# Substitutions in a helical minibinder against a SpoIIAA-like protein

The binder covers a largely helical surface of the SpoIIAA-like protein from Maricaulis, together with the loops beside it. This surface mixes nonpolar side chains with several glutamates and a few arginines. The binder has 63 residues, arranged as two helices and a short C-terminal tail. All structures and binding outcomes here come from computation, not measurement.

Target sequence: MTVRVDLIDGGSVIEIRASGQATRREAGWATERARELSQDQAVRAILADCRDAERQNSAKLSAEIIENFVYALERPLPTAYIIPQVWDNTYQASVRNEINELPEQARFFTDRDEALSWLAVAQTA

Starting binder sequence: MTQKEAKRVNKILFKAYKDIAKELFNAEFDEERDEERIERLRRLLRKVRRKRKALWKEQGWIN

In silico complex, binder last:
């Protein structure tokens, strides 16, 4: 599995790219990198591109990864997840149900341009 | 709660979250897994998440 964490959009957006099956170890590394980068107040948003990621066998693991990431940051940042189109609405609903209360600053998209458009609006809040 | 108090509580909860998450990570990758301890840590982490979310909503830092 490959996970990359980079700054895009002039340093204002943290982009996480994941491919293959996410592991707790790799999710932890990406979370710590994002936390470090988000110390820069110029960082206003996070884009998590998971289109090349394999569907998790358990919605519980996906939910744990998302919750750990969102609440590992010292401050809330709007976070857009770009997920593969093949993840059906039932799987997405299962992930949300396992989280119990998905943070409103986290949203799922299947299109990168839509995700970026939403982040641009969410950053002003 | 004042903005200054909210920022202080946020830092306390953030430190608690980091410490618990690190302990949970170590417990989950221990070759001799203690499932009862792992469950306690997961429960505790969820409680801290709830407190952080509540604080962030109360302060208007999230919707």
């Amino acid at each position: 599995m490959t996970v990359r964490v980079d700054l895009i959009d002039g340093g204002s957006v943290i982009e996480i790219r994941a491919s293959g099956q996410a592991t707790r170890r790799e999710a932890g590394w990406a979370t710590e990198r994002a936390r470090e980068l988000s110390q820069d107040q110029a960082v206003r948003a996070i884009l998590a591109d998971c289109r090349d990621a394999e569907r998790q066998n358990s919605a519980k693991l996906s939910a744990e990864i998302i919750e750990n990431f969102v609440y590992a940051l010292e401050r809330p940042l709007p976070t857009a997840y770009i997920i593969p189109q093949v993840w059906d609405n039932t799987y997405q609903a299962s992930v949300r149900n396992e989280i119990n209360e998905l943070p409103e600053q986290a949203r799922f998209f299947t299109d990168r341009d839509e995700a970026l458009s939403w982040l641009a609006v969410a950053q002003t809040a | 709660m004042t903005q200054k108090e909210a920022k202080r509580v946020n830092k306390i909860l953030f430190k608690a979250y980091k410490d618990i998450a690190k302990e949970l990570f170590n417990a989950e990758f221990d070759e001799e897994r203690d499932e009862e301890r792992i469950e306690r840590l997961r429960r505790l982490l969820r409680k801290v998440r709830r407190k952080r979310k509540a604080l962030w909503k109360e302060q208007g830092w999230i919707n």

In the starting model, binder residues Y17, R49, K53 and W56 surround target Y71, and the tail lies against target P76. Substitutions always refer to the binder. Each mutant is made from the best design so far and compared with it, and only improvements are carried forward.

## 1. I62D

In the binder's tail, I62 rests against target P76 and Q105. I62D seems to hurt predicted binding and is dropped. The mutant has no reliable placement on the target, plausibly because a short, charged side chain is a poor cover for the nonpolar proline ring.

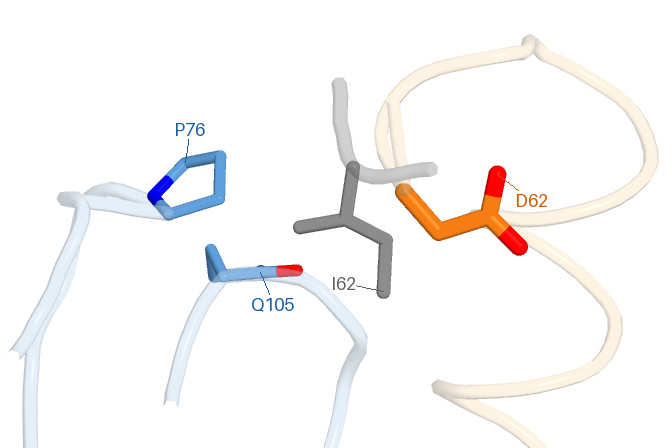
I62D beside target P76 and Q105, with the old side chain in gray, the new one in orange and target residues in blue. The close-ups each come from a single predicted structure, whose polar contacts are dashed; only those that persist from model to model count as bonds in the text.

## 2. E28D+R52Q+N63G

Binder E28, in helix 1, forms a salt bridge with target R24. Binder R52, in helix 2, hydrogen-bonds to the backbone of target Y71, L73 and E74, and the terminal N63 touches target E104. Predicted binding is diminished, and the mutant is set aside. Its bound position is uncertain. Loss of the arginine's hydrogen bonds may be responsible, but the three substitutions cannot be separated.

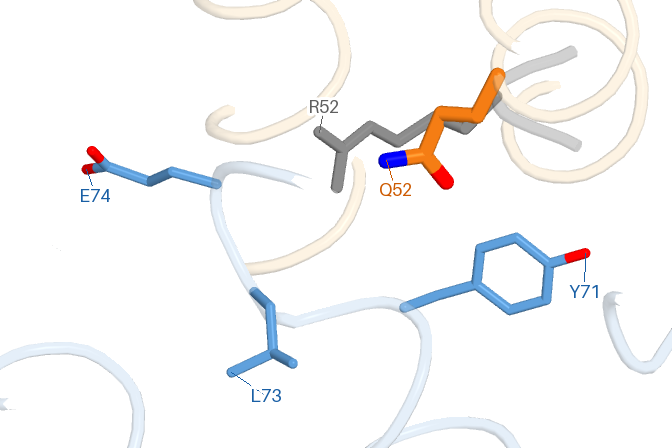
R52Q beside target Y71, L73 and E74.

## 3. N10H+R52I+K53H

All three original residues hydrogen-bond to the target backbone: binder N10 at E74, R52 at Y71, L73 and E74, and K53 at E101. K53 also forms a salt bridge with that glutamate and leans on target Y71. With N10H+R52I+K53H, the binder is predicted to grip the target worse, so none of these is kept. No dependable complex emerges, perhaps because several polar anchors change at once.

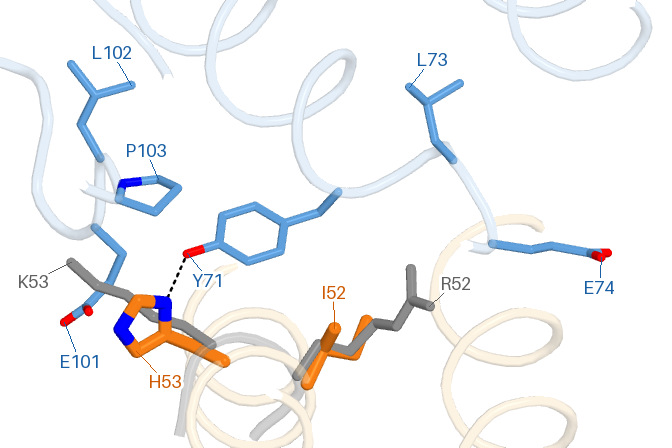
K53H and R52I near target Y71, L73, E74 and E101.

## 4. R49Q+K53L+I62V

Binder R49, in helix 2, pairs with target E67, hydrogen-bonds to N68 and lies against Y71. Binder K53 contacts target Y71 and E101, and binder I62 covers target P76 and Q105. The target is expected to find this mutant an essentially unchanged partner, and the starting design stays.

Q49 retains only the contact with target Y71, while L53 and V62 keep their neighbors and both reach target P103. The added nonpolar packing may offset the lost salt bridges.

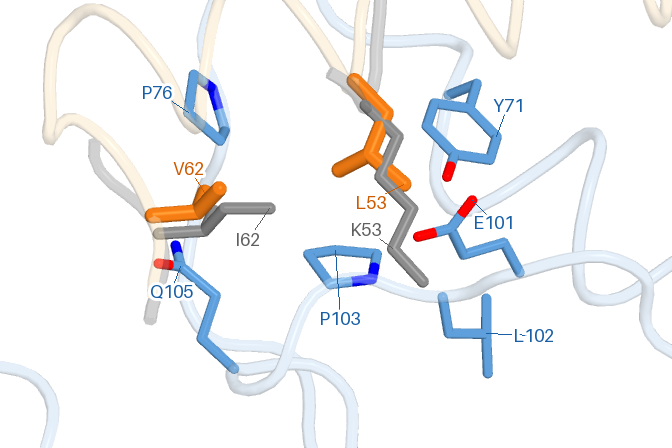
K53L and I62V near target Y71, P76, E101, P103 and Q105.

## 5. R50N

Binder R50, in helix 2, makes no consistent contact with the target. R50N seems not to matter for predicted binding and is not retained. The asparagine is similarly unengaged, which probably explains the result, although binder K57 gains a salt bridge with target E101.

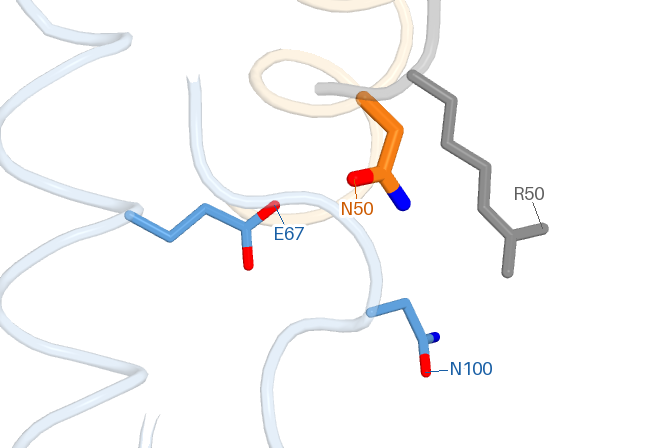
R50N with target E67 and N100.

## 6. R50S

The same unengaged arginine now becomes serine. Predicted binding is preserved, and the starting design remains in place. S50 finds no lasting partner, and binder N63 loses touch with target E104. Neither that contact nor the charge at position 50 appears important in this design.

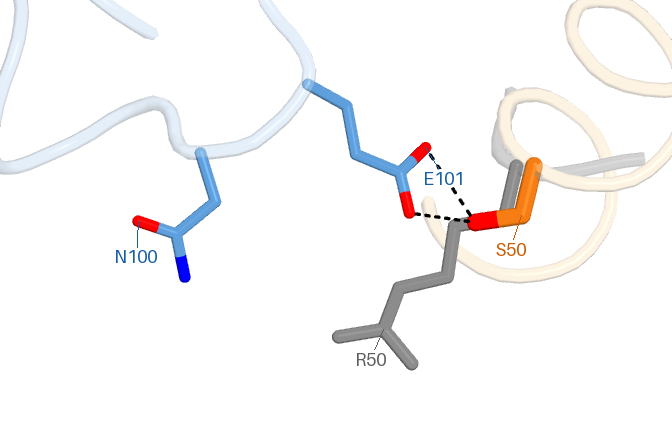
R50S with target N100 and E101.

## 7. R52P

Proline replaces binder R52, the hydrogen-bond donor to the backbone of target Y71, L73 and E74. The modelled grip on the target is worse, and R52P is discarded. The binder cannot be placed with confidence. Proline donates no hydrogen bonds and may also distort helix 2.

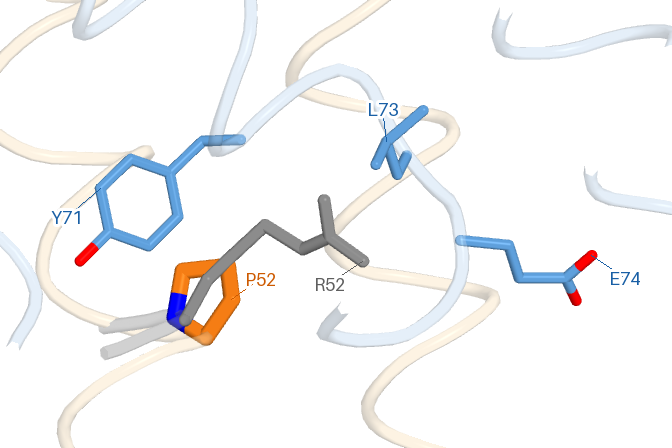
R52P laid onto the earlier design's pose, beside target Y71, L73 and E74.

## 8. I62H

Histidine replaces the tail isoleucine that covers target P76 and Q105. With I62H built in, the binder is predicted to be a looser partner, and isoleucine stays. The model settles on no clear binding arrangement. As with aspartate, the side chain may be too polar for this patch.

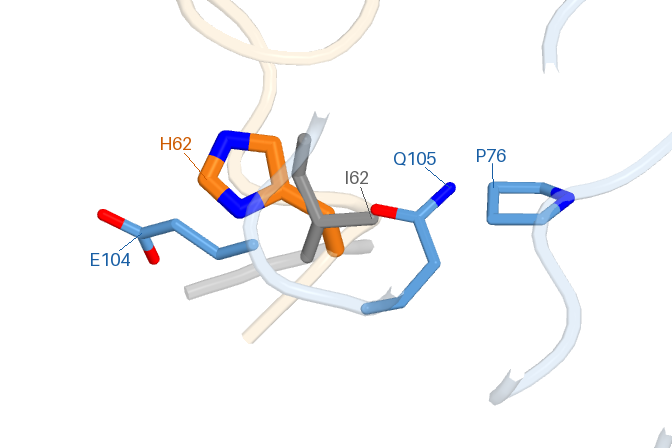
I62H beside target P76, E104 and Q105.

## 9. E28H

Binder E28 pairs with target R24 near the end of helix 1. E28H appears to make little difference to computed binding and is not adopted. H28 hydrogen-bonds to target E64 instead, and binder R42 also pairs with that glutamate. These gains may balance the loss of the original salt bridge and of contacts with target Y71, A72 and E74.

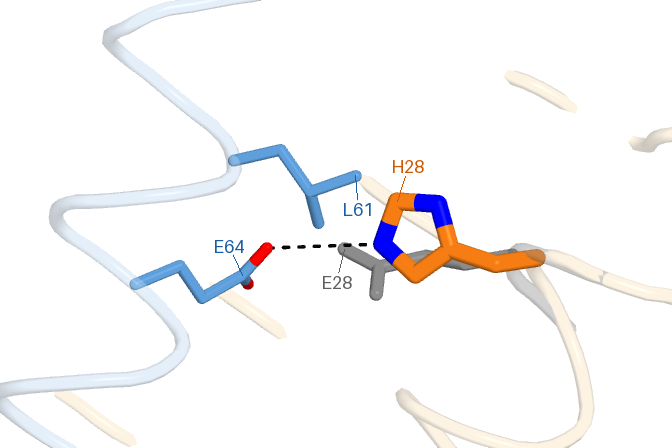
E28H beside target L61 and E64, with the old binder laid onto the new pose.

## 10. R52V

Valine replaces binder R52, whose long side chain reaches the backbone of target Y71, L73 and E74. Computed binding is diminished, so arginine stays. No trustworthy placement is found. Both single substitutions at this position remove the side-chain hydrogen bonds, a likely common cause, although valine and proline also suit a helix less well than arginine.

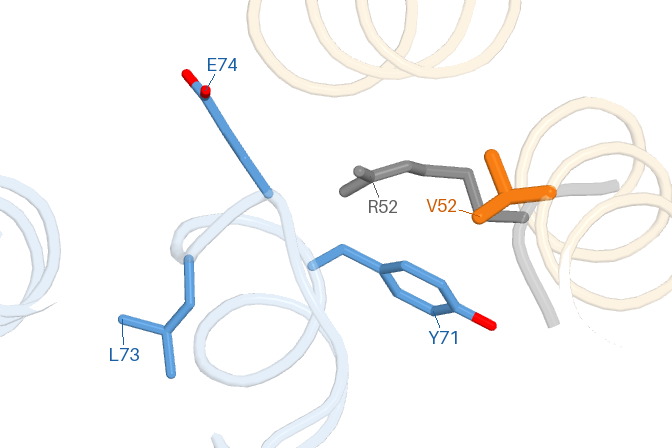
R52V beside target Y71, L73 and E74.

## 11. I62Y

Binder I62, lying against target P76 and Q105, becomes tyrosine. The binder is predicted to grip the target about as well as before, and I62Y is not carried forward. Y62 keeps both contacts, touches target E104 and makes a backbone hydrogen bond with target Q105, while a few neighboring contacts are exchanged. The position seems to accept a larger side chain if it offers enough nonpolar surface.

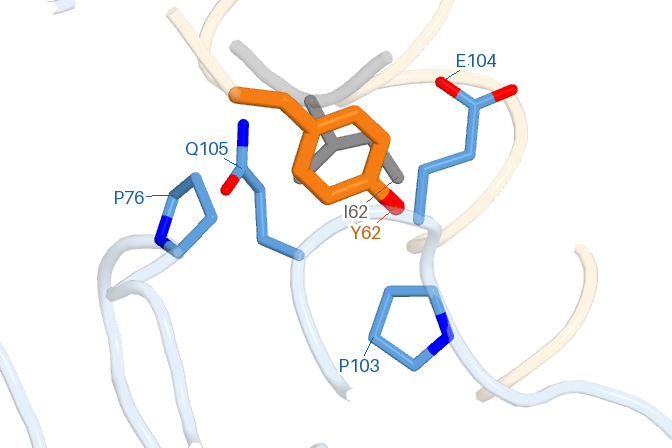
I62Y beside target P76, P103, E104 and Q105.

## 12. W56L

Binder W56, late in helix 2, spans target Y71, R75 and P76. The target is expected to find the W56L mutant a looser partner, and tryptophan is retained. The resulting complex is too uncertain to assign contacts. Leucine is also hydrophobic, but is probably too small to replace the broad indole ring.

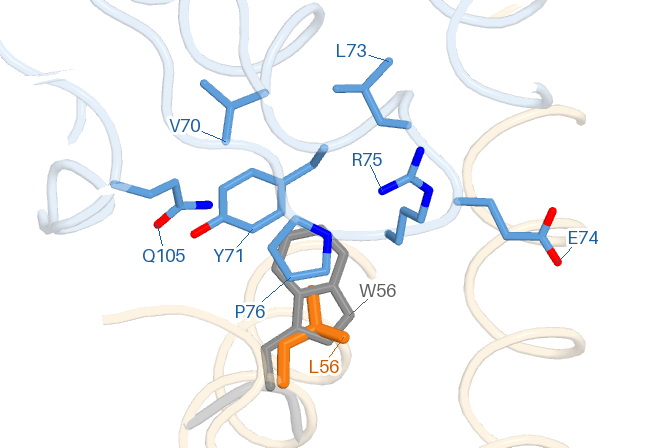
W56L laid onto the earlier design's pose, near target V70, Y71, R75 and P76.

## 13. F14L

Binder F14, in helix 1, sits against target R35, L73 and E74. F14L seems to help predicted binding, and this mutant becomes the best design so far. L14 keeps target L73 and E74 as neighbors and trades R35 for A72. The smaller side chain may fit more closely at the end of the target helix. Elsewhere, binder R50 now touches target E101, and a few other contacts lapse.

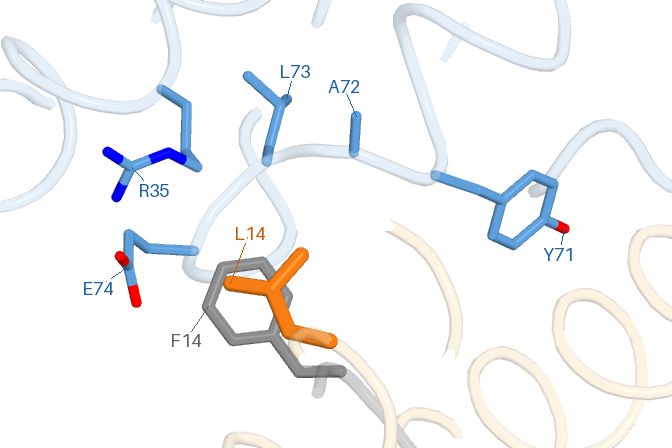
F14L among target R35, A72, L73 and E74.

## 14. E28Y

In the F14L design, binder E28 still forms its salt bridge with target R24. With E28Y, predicted binding is greatly enhanced, making F14L+E28Y the best design so far.

Y28 lies against target L61. Binder F25 leaves target R25 for L61 and E64, and binder L24 also reaches target E64. This end of helix 1 appears to settle onto a more hydrophobic patch, outweighing the lost salt bridge. The more polar histidine, tried before F14L, does not make this L61 contact.

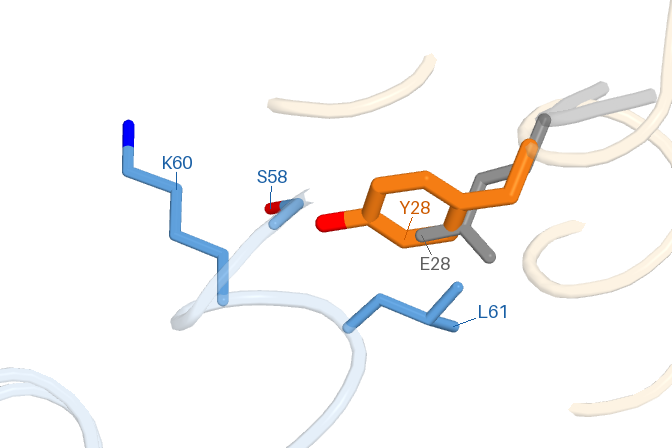
E28Y near target S58, K60 and L61, with the old binder laid onto the new pose.

## 15. K18R+R49Q+K53L

Binder K18, in helix 1, pairs with target E32 close to the like-charged R35. Binder R49 now forms salt bridges with target E64 and E67 and touches Y71 and E101, whereas binder K53 only grazes the target. The combination seems not to matter for modelled binding and is not kept.

R18 keeps the salt bridge and adds packing against target R35. Q49 hydrogen-bonds to target E67 and N100, and L53 meets target E101 and P103. These contacts may compensate for the salt bridges lost at binder positions 49 and 50.

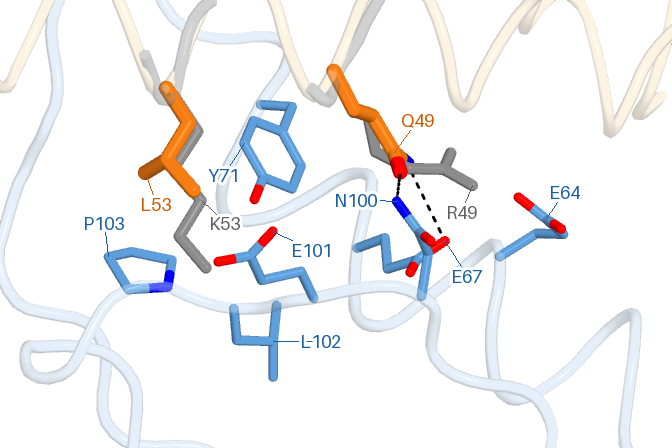
R49Q and K53L near target E64, E67, Y71, N100, E101 and P103.

## 16. F25Q

Binder F25, in helix 1, nestles among target L61, E64, I65 and N68. Predicted binding is sharply diminished by F25Q, which is rejected. Q25 only brushes target R24 and R25, and binder Y28 picks up a contact with target R24. Glutamine probably cannot replace the ring's hydrophobic packing, allowing this part of the helix to shift.

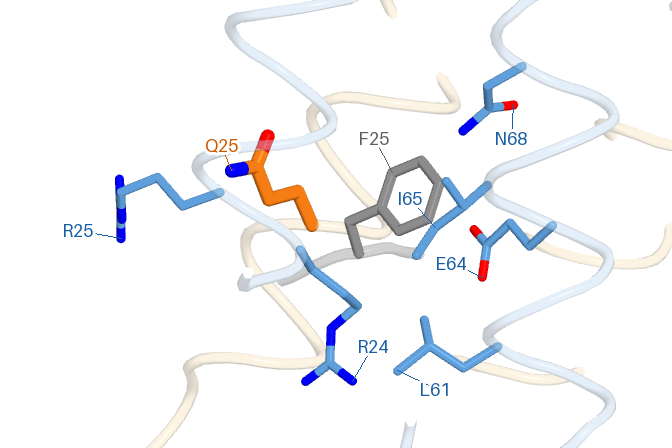
F25Q with target R24, R25, L61, E64, I65 and N68.

## 17. K18R+F29D+R49K

Binder K18 pairs with target E32, and binder R49 with target E64 and E67. Binder F29 leans on target R24 and makes a backbone hydrogen bond with it. With K18R+F29D+R49K, the binder is predicted to grip the target better, and all three join the best design so far.

D29 forms a salt bridge with target R24, which loses its pairing with binder D30 but gains a hydrogen bond with binder N26. R18 adds packing against target R35, K49 preserves the arginine's contacts, and binder K53 pairs with target E101. Improved charge pairing is a plausible cause, but no single substitution can be credited.

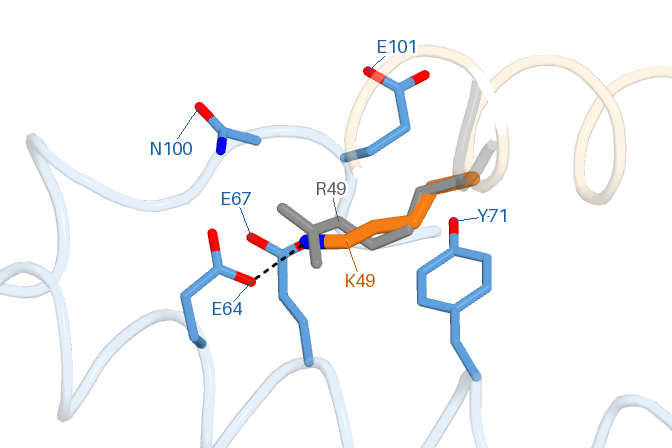
R49K among target E64, E67, Y71, N100 and E101.

## 18. F25Q

F25Q is now made in the updated design, where binder F25 still contacts target L61, E64, I65 and N68. The target is expected to find this mutant a far looser partner, and phenylalanine stays. Q25 again only skims target R24 and R25, while binder L24 and Y28 lose target E64 and L61, respectively. The ring appears to hold its neighbors in place, even with the added polar contacts nearby.

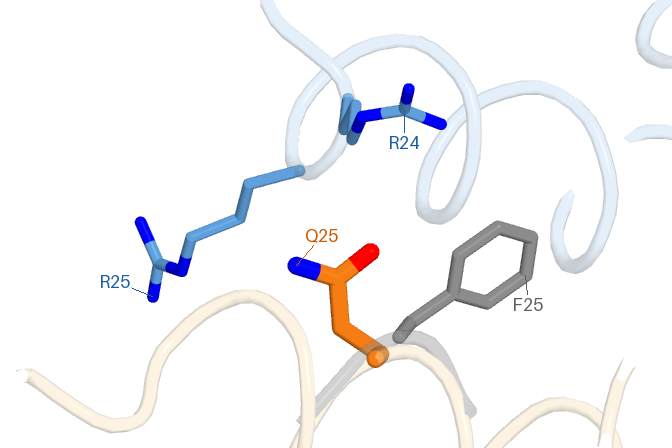
F25Q near target R24 and R25, with the old binder laid onto the new pose.

## The best design and what the target favors

The best design overall is mutant 17, which carries F14L+K18R+E28Y+F29D+R49K. Its interface is modelled with confidence, and it is predicted to bind far better than the starting design.

Final binder sequence: MTQKEAKRVNKILLKAYRDIAKELFNAYDDEERDEERIERLRRLLRKVKRKRKALWKEQGWIN

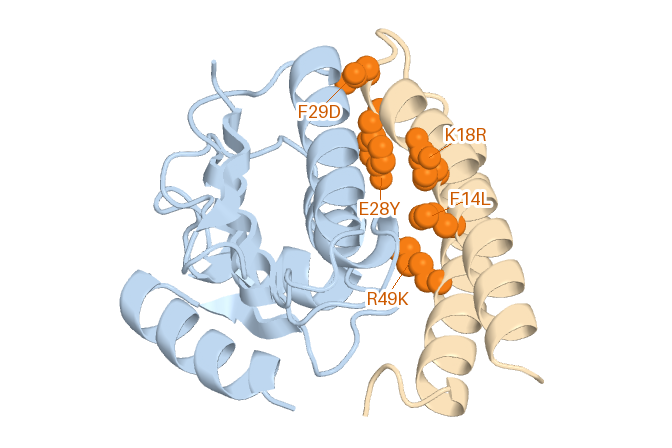
The final complex, with the target in pale blue, the binder in pale orange and side chains that differ from the start as orange spheres.

The predictions favor nonpolar packing in two regions. In one, aromatic binder residues F25 and Y28 cover the patch around target L61. In the other, binder L14, Y17 and W56 cover the target from V70 to P76, with leucine preferred to phenylalanine at binder position 14 and tryptophan to leucine at 56. Binder position 62 needs nonpolar surface against target P76: isoleucine and tyrosine both serve, as does valine in the one combination tried.

Around this packing, the predictions favor arginine at binder position 52 for hydrogen bonds to the target backbone. Complementary charges complete the interface, with binder R18 facing target E32, D29 facing target R24, and the basic residues of helix 2 facing target E64, E67, E98 and E101. Their individual value is less certain, since binder positions 49, 50 and 53 tolerate uncharged residues in some mutants. The substitutions to avoid in the binder are glutamine at 25, proline or valine at 52, leucine at 56, and aspartate or histidine at 62.